# Minibinder edits against a molybdopterin-binding domain protein

The target was the oxidoreductase molybdopterin-binding domain-containing protein from Burkholderiales.

Target sequence: MSMSVNCNRGQWLVGLVLVTLVALTGNNARAEDFTVEISGKISNFTDPQRKVYDLTEKDIPVIKQATIRTSTNWTKTETFTGFSARDLLTKIGATGKFLDISCLDDYEYTIPVSDISKYDLVFAYMRNGVRMGIENLGPLALIYPRDQHPKELGGPDVDAKFIWQISKIVVK

Starting binder sequence: SEREALIKFSTMRRDGFQAKLDVLQTEPETPEQAADYAAAAKGAVSPEEWVQDQVDTLDRIIARLRQ

The predicted pose of the binder on its target:
């Protein structure tokens, strides 16, 4: 008669299995998730006290997507998809004339903002339909439509403007 | 690893500029190449010096990443 009380209380069924499964469901962040800090001559901020816009994957559904199919000095013809650079600048309220772009390895290069309106540049987070991690030029890379403008975009200056593994942008 | 990925892509960029430097040192420069390099140089350096500066900068980056 006491069997039911002890068996039901002690044991086995309840807490361990359920608690263990719940505890394991945290932190599913993907390797291609990113934060790119944007600052300088901008008027919209994610952090007003630091005066920065932190560009993240949360912006993917809210900033217009664009695609460039091109070769580069380092790749065959591939398809790059990401933020329309024009719409990114609009989102952050950019008013400067230059972007100083820094990479994760501390490589830096400066582009004129006029290139964005002239060539409809893309800050790519996808390469051939796949999200870009650090192992694949990611998390973000600047893409010019080189193959569509071979005369204007075929020089060594533009090779330096294919800036990958972007970590920071300063609008000047 | 992250450091290995950074070294791989820094090296890839560096090797691309080294190839351009090799061409500049072995072939006659065309007028279009001269105009392109002059636009990129922004300063009073020659096209060869500008490309060499890219290689040297990337070599310093790679050396630091390997420490």
């Amino acid at each position: 008669m006491s069997m039911s009380v002890n068996c039901n209380r002690g044991q086995w069924l309840v807490g361990l299995v359920l608690v263990t499964l719940v505890a394991l469901t945290g932190n599913n962040a993907r390797a291609e998730d990113f934060t790119v800090e944007i600052s300088g001559k901008i008027s919209n901020f994610t952090d007003p006290q630091r005066k920065v816009y932190d560009l993240t994957e949360k912006d993917i559904p809210v900033i217009k997507q664009a695609t460039i199919r091109t070769s580069t000095n380092w790749t065959k013809t591939e398809t790059f998809t990401g933020f329309s650079a024009r719409d990114l600048l609009t989102k952050i309220g950019a008013t400067g004339k230059f972007l100083d772009i820094s990479c994760l390895d501390d490589y830096e290069y400066t582009i004129p903002v006029s290139d964005i309106s002239k060539y409809d540049l893309v800050f790519a987070y996808m390469r051939n339909g796949v999200r870009m991690g650090i192992e694949n030029l990611g998390p973000l890379a600047l893409i010019y439509p080189r193959d569509q403008h071979p005369k204007e975009l075929g020089g060594p200056d533009v090779d330096a403007k294919f800036i990958w593994q972007i970590s920071k942008i300063v609008v000047k | 690893s992250e450091r290995e990925a950074l070294i791989k892509f820094s090296t890839m960029r560096r090797d691309g500029f080294q190839a351009k430097l090799d061409v500049l040192q072995t072939e006659p420069e065309t007028p279009e190449q001269a105009a392109d390099y002059a636009a990129a140089a922004k300063g009073a350096v020659s096209p060869e010096e500008w490309v060499q500066d890219q290689v040297d900068t990337l070599d310093r980056i790679i050396a630091r990443l390997r420490q």

Nothing here rests on binding measurements; every structure and outcome is a computed prediction.

## The loop at position 46 and the helices facing target Y107 and W164

In our computational screen, the binder loop edit S46Q was predicted to strengthen binding. Neither serine nor glutamine held a steady contact with the target, so any benefit was probably indirect. Nearby, binder K42 gained a hydrogen bond to the backbone of target K151 and packed against G155, while binder Y37 and A40 left target P156 and D157. This mutant became the reference.

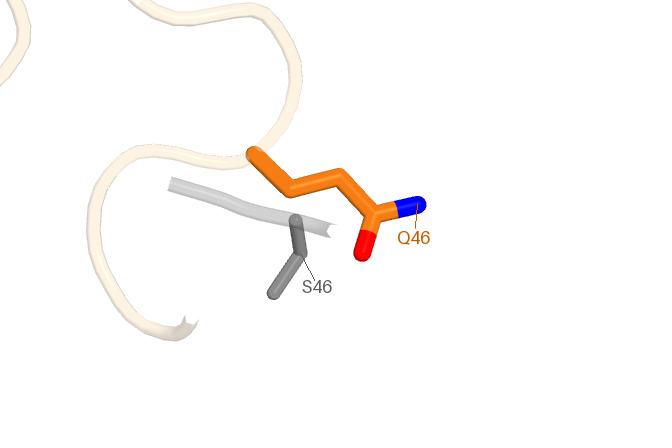
Close-up of S46Q, with the old side chain in gray and the new one in orange; target residues, blue in these close-ups, are too distant to appear here. The close-ups each come from a single predicted structure, whose polar contacts are dashed; the text follows the consensus of the predictions, so the two can differ.

If L58W were made in helix 3, predicted binding would probably be badly compromised. Leucine had rested against target Y107, and tryptophan reached D105 as well, but binder A5 and L6 lost target I134. The bulky ring may have shifted how helix 1 sat on the target. The edit was dropped.

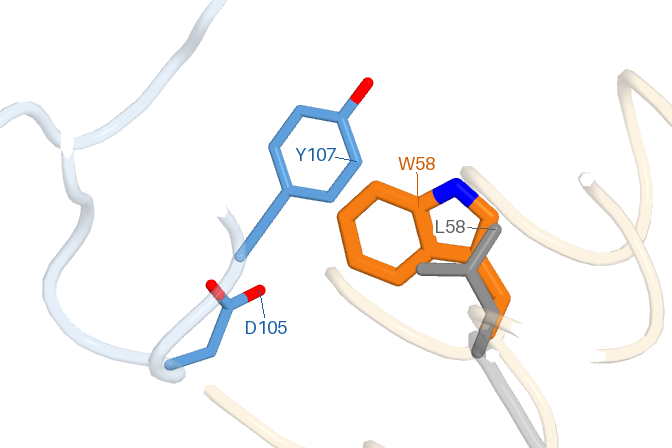
L58W beside target D105 and Y107.

With F9I in helix 1, the binder was predicted to rank alongside the reference. Phenylalanine had covered target E135, N136, L137, W164 and Q165, whereas isoleucine kept only L137 and Q165. New contacts from binder M12 to target L137 and from binder R13 to the backbone of target W164 may have compensated. F9 stayed.

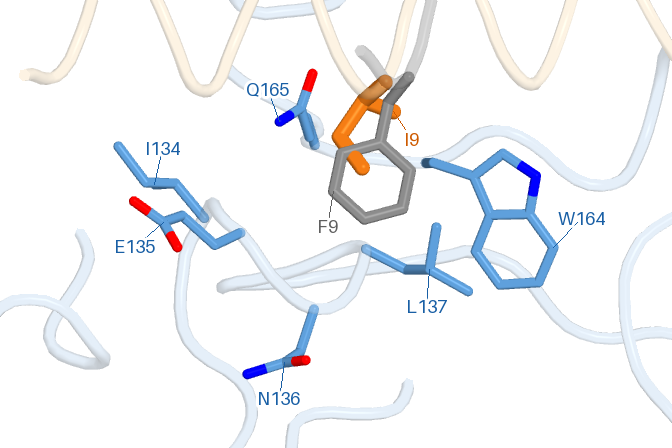
F9I among target E135, N136, L137, W164 and Q165.

The screen predicted that L65A, near the end of helix 3, would leave binding essentially unchanged. Leucine had only grazed target D105 and alanine made no lasting contact, so there was apparently little to lose. The edit was not kept.

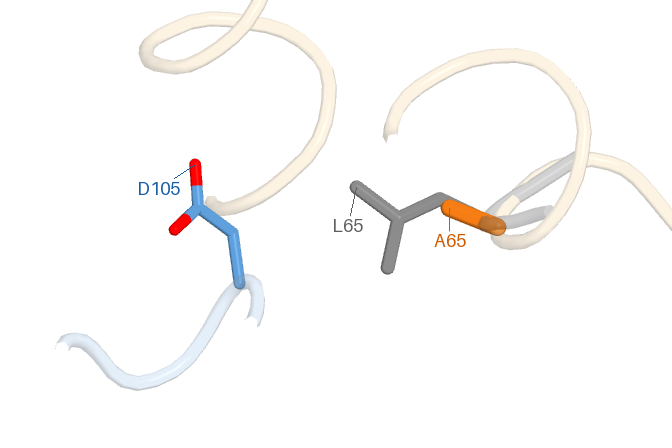
L65A near target D105.

If R13M were introduced in helix 1, binding would be expected to suffer severely. Arginine had lain against target Y107 and W164 and donated a hydrogen bond to the backbone of F162. Methionine kept W164 and picked up W74, but lost both Y107 and that bond. Arginine probably suited this site because it can lie along aromatic rings while its charged tip reaches a backbone carbonyl. R13 was retained.

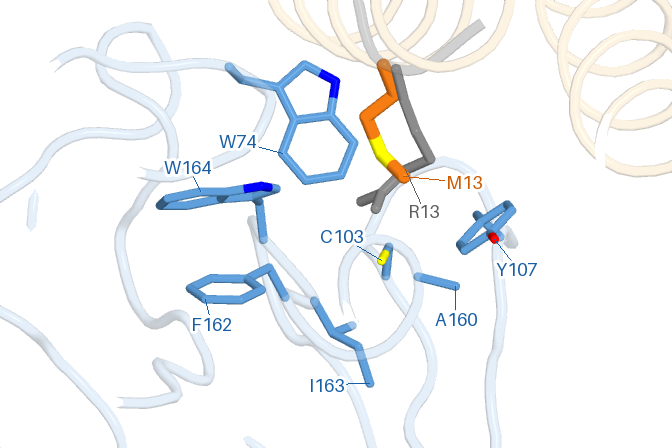
R13M with target W74, Y107, F162 and W164.

With L65R, the modelled binder likely ranked level with the reference. The arginine hydrogen-bonded to the backbone of target L104 and D105 and formed a salt bridge with D106, but binder R64 lost its own bridge to D106. One arginine seemed largely to replace the other, and the edit was set aside.

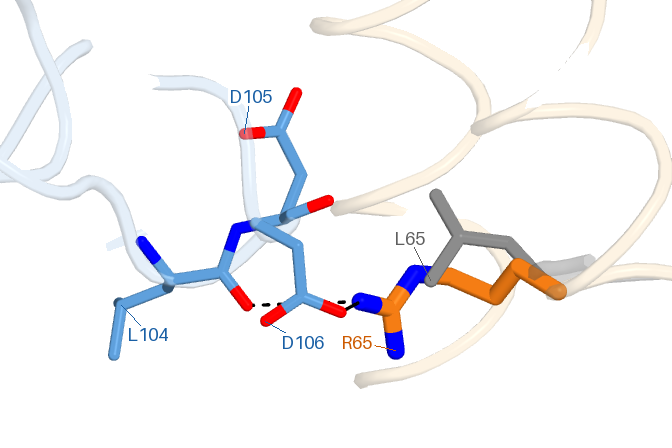
L65R beside target L104, D105 and D106.

In the screen, F9Y was predicted to make little difference to binding. Tyrosine preserved all the packing of phenylalanine and added a hydrogen bond to the backbone of target E135. That bond may only have repaid the cost of taking the hydroxyl out of water. The reference was unchanged.

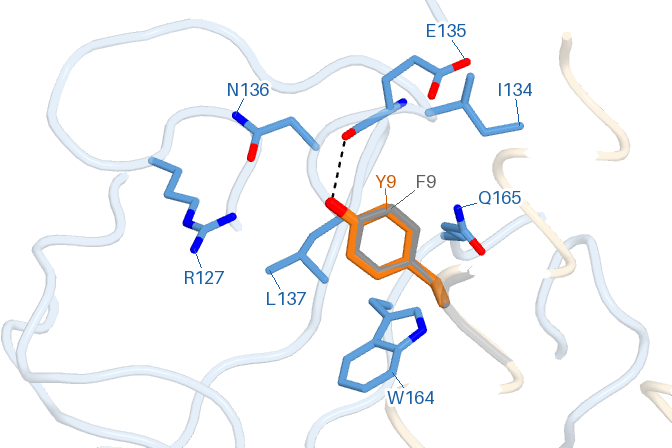
F9Y among target E135, N136, L137, W164 and Q165.

If F9Q, L58Y and I61M were made together, predicted binding would probably be far weaker. Binder Q9 hydrogen-bonded to the backbone of target E135 and L137 but no longer packed against L137 or W164. In helix 3, Y58 and M61 kept their predecessors' partners, while binder R13 lost target Y107. Reduced hydrophobic cover and crowding around Y107 were both plausible causes, but the edits could not be separated. None was kept.

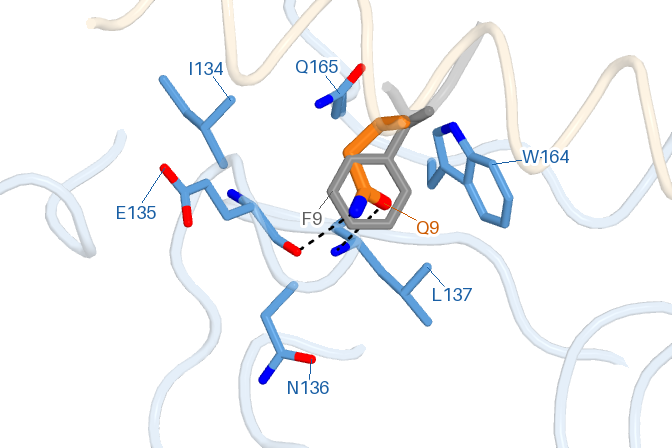
F9Q among target E135, L137, W164 and Q165.

## The surface around target P156

With W50F in helix 3, the binder was predicted to rank above the reference. Phenylalanine touched the same target residues as tryptophan: Y109, P156, D157 and A160. Binder A44 gained target P156 and K42 shifted from G155 to G154, though K20 lost P156. The smaller ring may have let the neighbouring loop settle differently, but the contacts offered no clear explanation. This mutant became the reference.

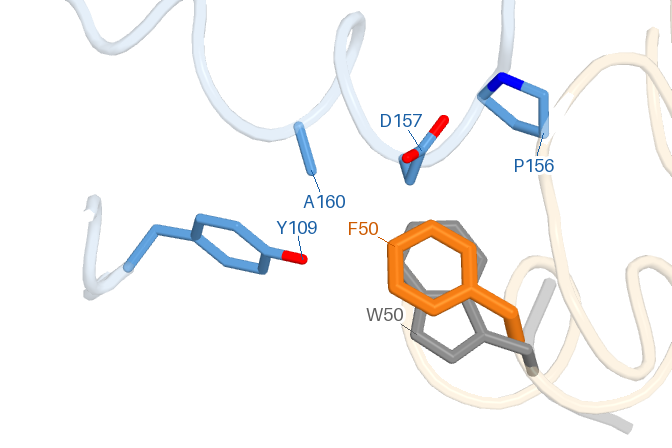
W50F with target Y109, P156, D157 and A160.

The combination of F9L, F17A and F50L was predicted to weaken binding greatly. Binder L9 lost target E135, and L50 lost Y109 and A160. In helix 1, F17 had packed against target W74, D159 and A160, whereas alanine merely brushed N73. Removing these aromatic rings together probably stripped away too much packing, though no single edit could be blamed. All were discarded.

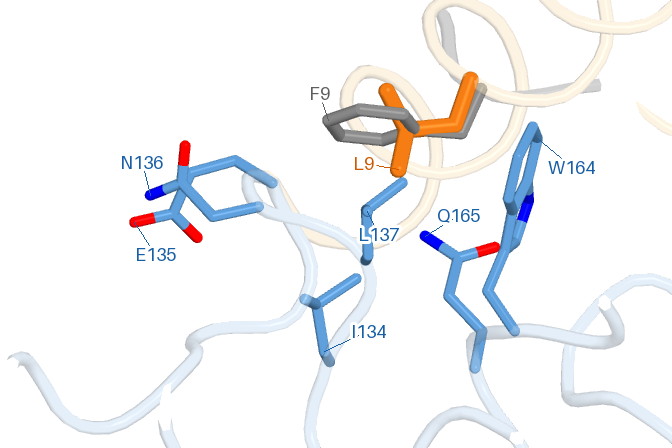
F9L among target E135, L137, W164 and Q165.

If F17L, K42N and F50Y were combined, binding would be expected to fall sharply. Binder L17 kept only target W74, and Y50 kept only D157. In the loop, N42 added a backbone bond to target K151 and contact with G155. Elsewhere, binder M12 left target W74, and binder K20 came near the like-charged target R146. The lost packing may have outweighed the loop's gains, although the individual effects were unresolved. The reference stood.

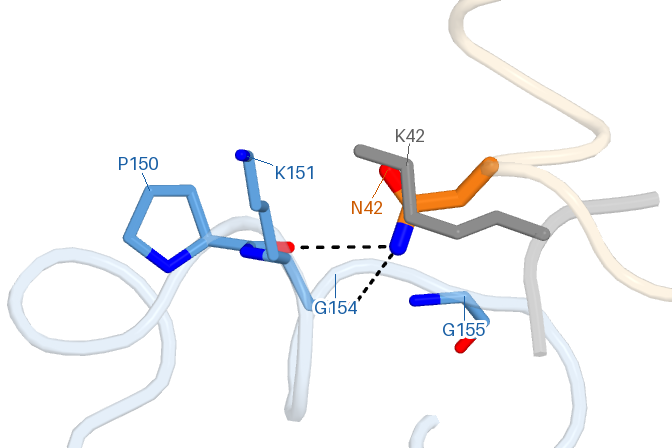
K42N beside target P150, K151, G154 and G155.

## The target I134 edge and the Y107–Y109 strand

With E2R at the start of helix 1, the predicted ranking matched that of the reference. Both side chains lay against target I134 and neither formed a salt bridge, which suggested that charge mattered little here. The edit was not adopted from this mutant.

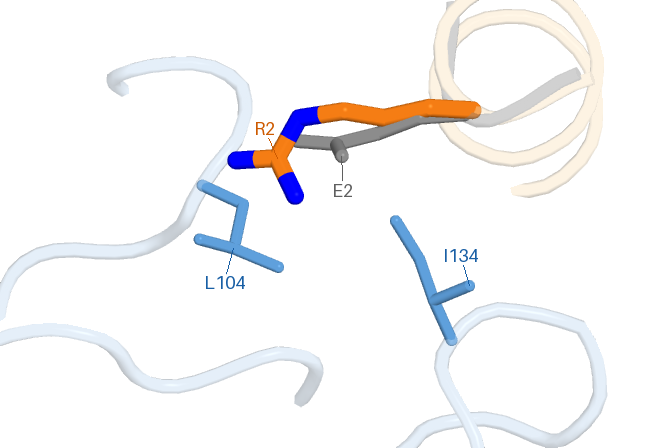
E2R near target L104 and I134.

In our computational screen, E2R together with A44L and Q54L was predicted to strengthen binding. Binder R2 only skimmed target L104 and I134. In the loop, L44 extended alanine's contact with target P156 to D157. In helix 3, L54 gave up glutamine's hydrogen bond to target Y107 and sat loosely by Y107, Y109 and A160, while binder F50 lost Y109 and A160. Since E2R alone had been neutral, the gain probably involved one or both leucines, which could shield this partly hydrophobic surface. All three edits entered the reference.

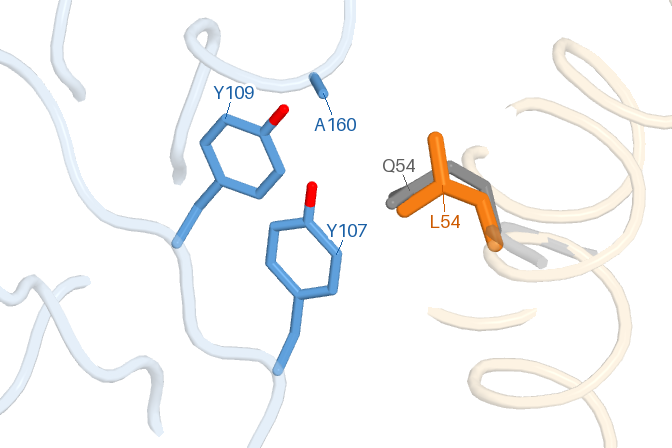
Q54L near target Y107, Y109 and A160.

## Contacts from helices 1 and 3 around target W74, P156 and A160

If F17W were made, predicted binding would probably be about the same. Tryptophan kept target W74, D159 and A160 and also reached P156, while binder F50 lost P156 and K42 lost K151 and G154. The site seemed to accept a larger ring without net benefit, so F17 stayed.

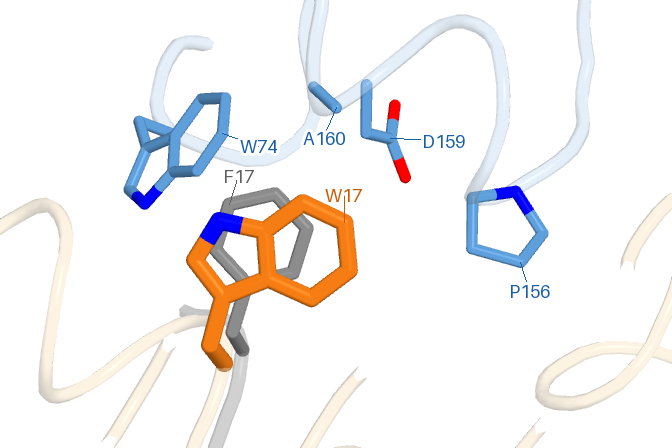
F17W with target W74, P156, D159 and A160.

With L6N, F50H and L54M, the binder was predicted to rank far below the reference. In helix 1, N6 kept target L104 but lost I134. Binder H50 left target P156 and D157 and barely reached Y109, while M54 packed against Y107 and Y109. Binder V51 also lost target P156. Putting polar side chains on hydrophobic patches was a likely cause, though no edit was tested alone. The mutant was dropped.

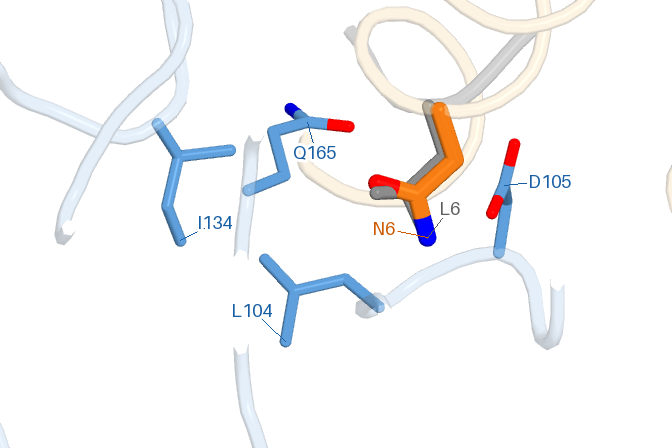
L6N near target L104, D105, I134 and Q165.

The screen predicted that F17I would weaken binding. Isoleucine held target W74 but lost D159 and A160, and binder K20 lost its hydrogen bond to target N73. A short, branched side chain apparently could not span the site as a ring did. The edit was not kept.

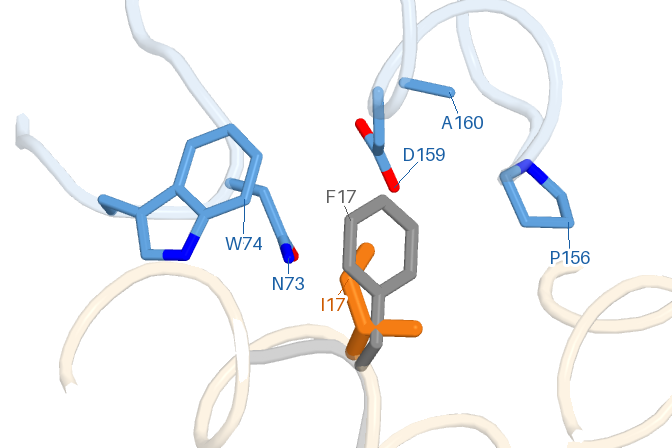
F17I with target N73, W74, P156, D159 and A160.

If F17L were made alone, binding would likewise be expected to weaken. Leucine lost target W74 and made only glancing contact with N73, P156, D159 and A160, while binder K20 again approached the positive target R146. Together with the isoleucine and tryptophan results, this suggested that position 17 needed a broad aromatic side chain rather than hydrophobicity alone. F17 was retained.

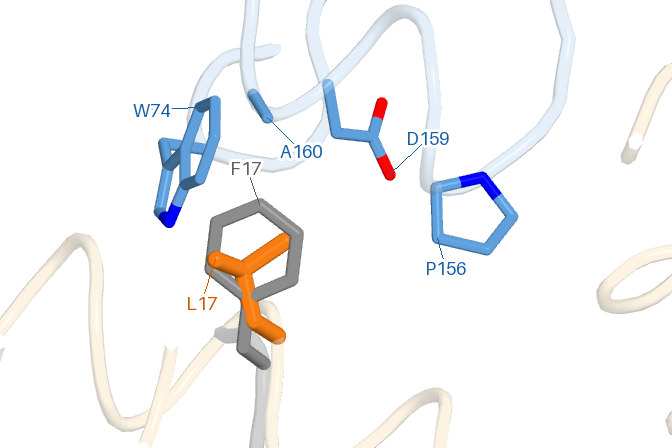
F17L with target W74, P156, D159 and A160.

With F9Y, now tried on the updated reference, the binder again had a similar predicted rank. Tyrosine bonded to the backbone of target E135 and added contact with N136, while binder K42 lost target G154 and V51 lost P156. As before, the extra hydrogen bond brought no evident advantage, and F9 stayed.

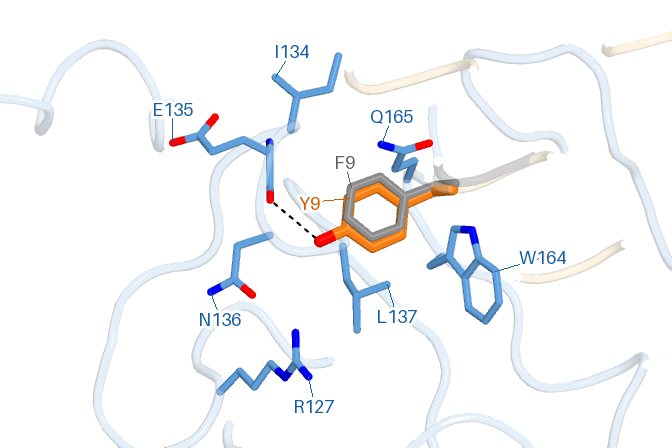
F9Y among target E135, N136, L137, W164 and Q165.

In the screen, V51I in helix 3 was predicted to leave binding much as it was. Both side chains packed against target P156, and the added methyl group found no new partner. The edit was not carried forward.

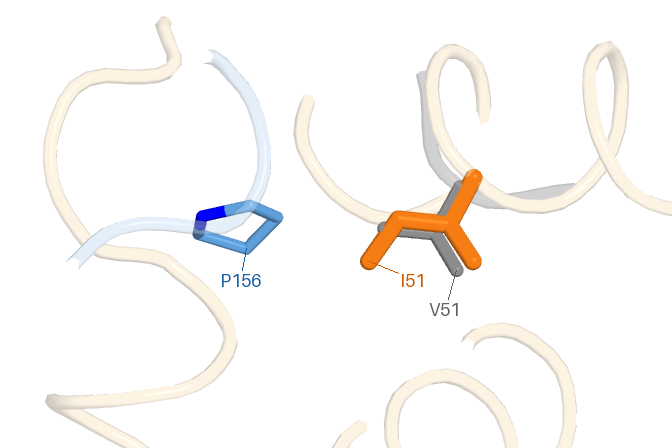
V51I beside target P156.

## What the target favors

The best design carried E2R, A44L, S46Q, W50F and Q54L. It was predicted to bind far better than the starting binder, and its interface was modelled with confidence.

Final binder sequence: SRREALIKFSTMRRDGFQAKLDVLQTEPETPEQAADYAAAAKGLVQPEEFVQDLVDTLDRIIARLRQ

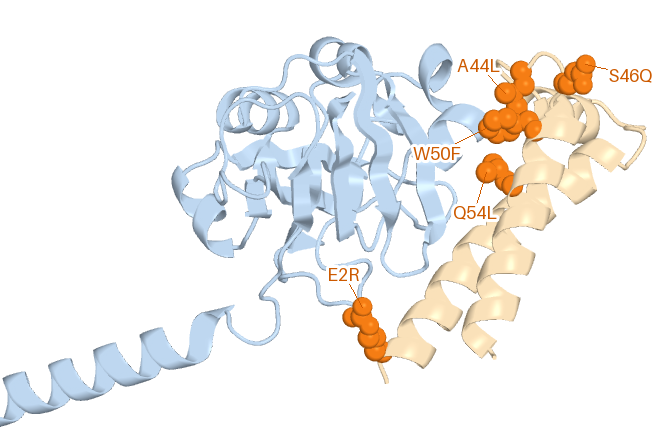
The final complex, with the target in pale blue, the binder in pale orange and the side chains that differ from the start as orange spheres.

Along helix 1, the predictions favored arginine at binder position 13, lying against target Y107 and W164 and bonding to the F162 backbone. They also favored an aromatic ring, phenylalanine or tryptophan, at position 17 across target W74, D159 and A160. Position 9 accepted phenylalanine, tyrosine or isoleucine over target L137 and Q165. Binder L6 covered target L104 and I134, while the untested S10, M12 and K20 engaged target D105, W74 and D159, respectively.

Around target P156 and D157, the predictions favored phenylalanine over tryptophan at binder position 50, with valine or isoleucine at 51. Leucines at 44 and 54 were supported only as part of a group, and glutamine at 46 appeared to help indirectly. Further along helix 3, binder L58 and I61 packed against target Y107, and R64 paired with target D106. Positions 2 and 65 tolerated very different side chains.

The predictions argued against methionine at 13, leucine or isoleucine at 17, and tryptophan at 58. Polar residues at 6 or 9 (asparagine and glutamine, respectively) and leucine, tyrosine or histidine at 50 appeared only in poorly ranked combinations, so they warranted caution rather than firm exclusion. Added hydrogen bonds or salt bridges at 9 and 65 brought no predicted gain.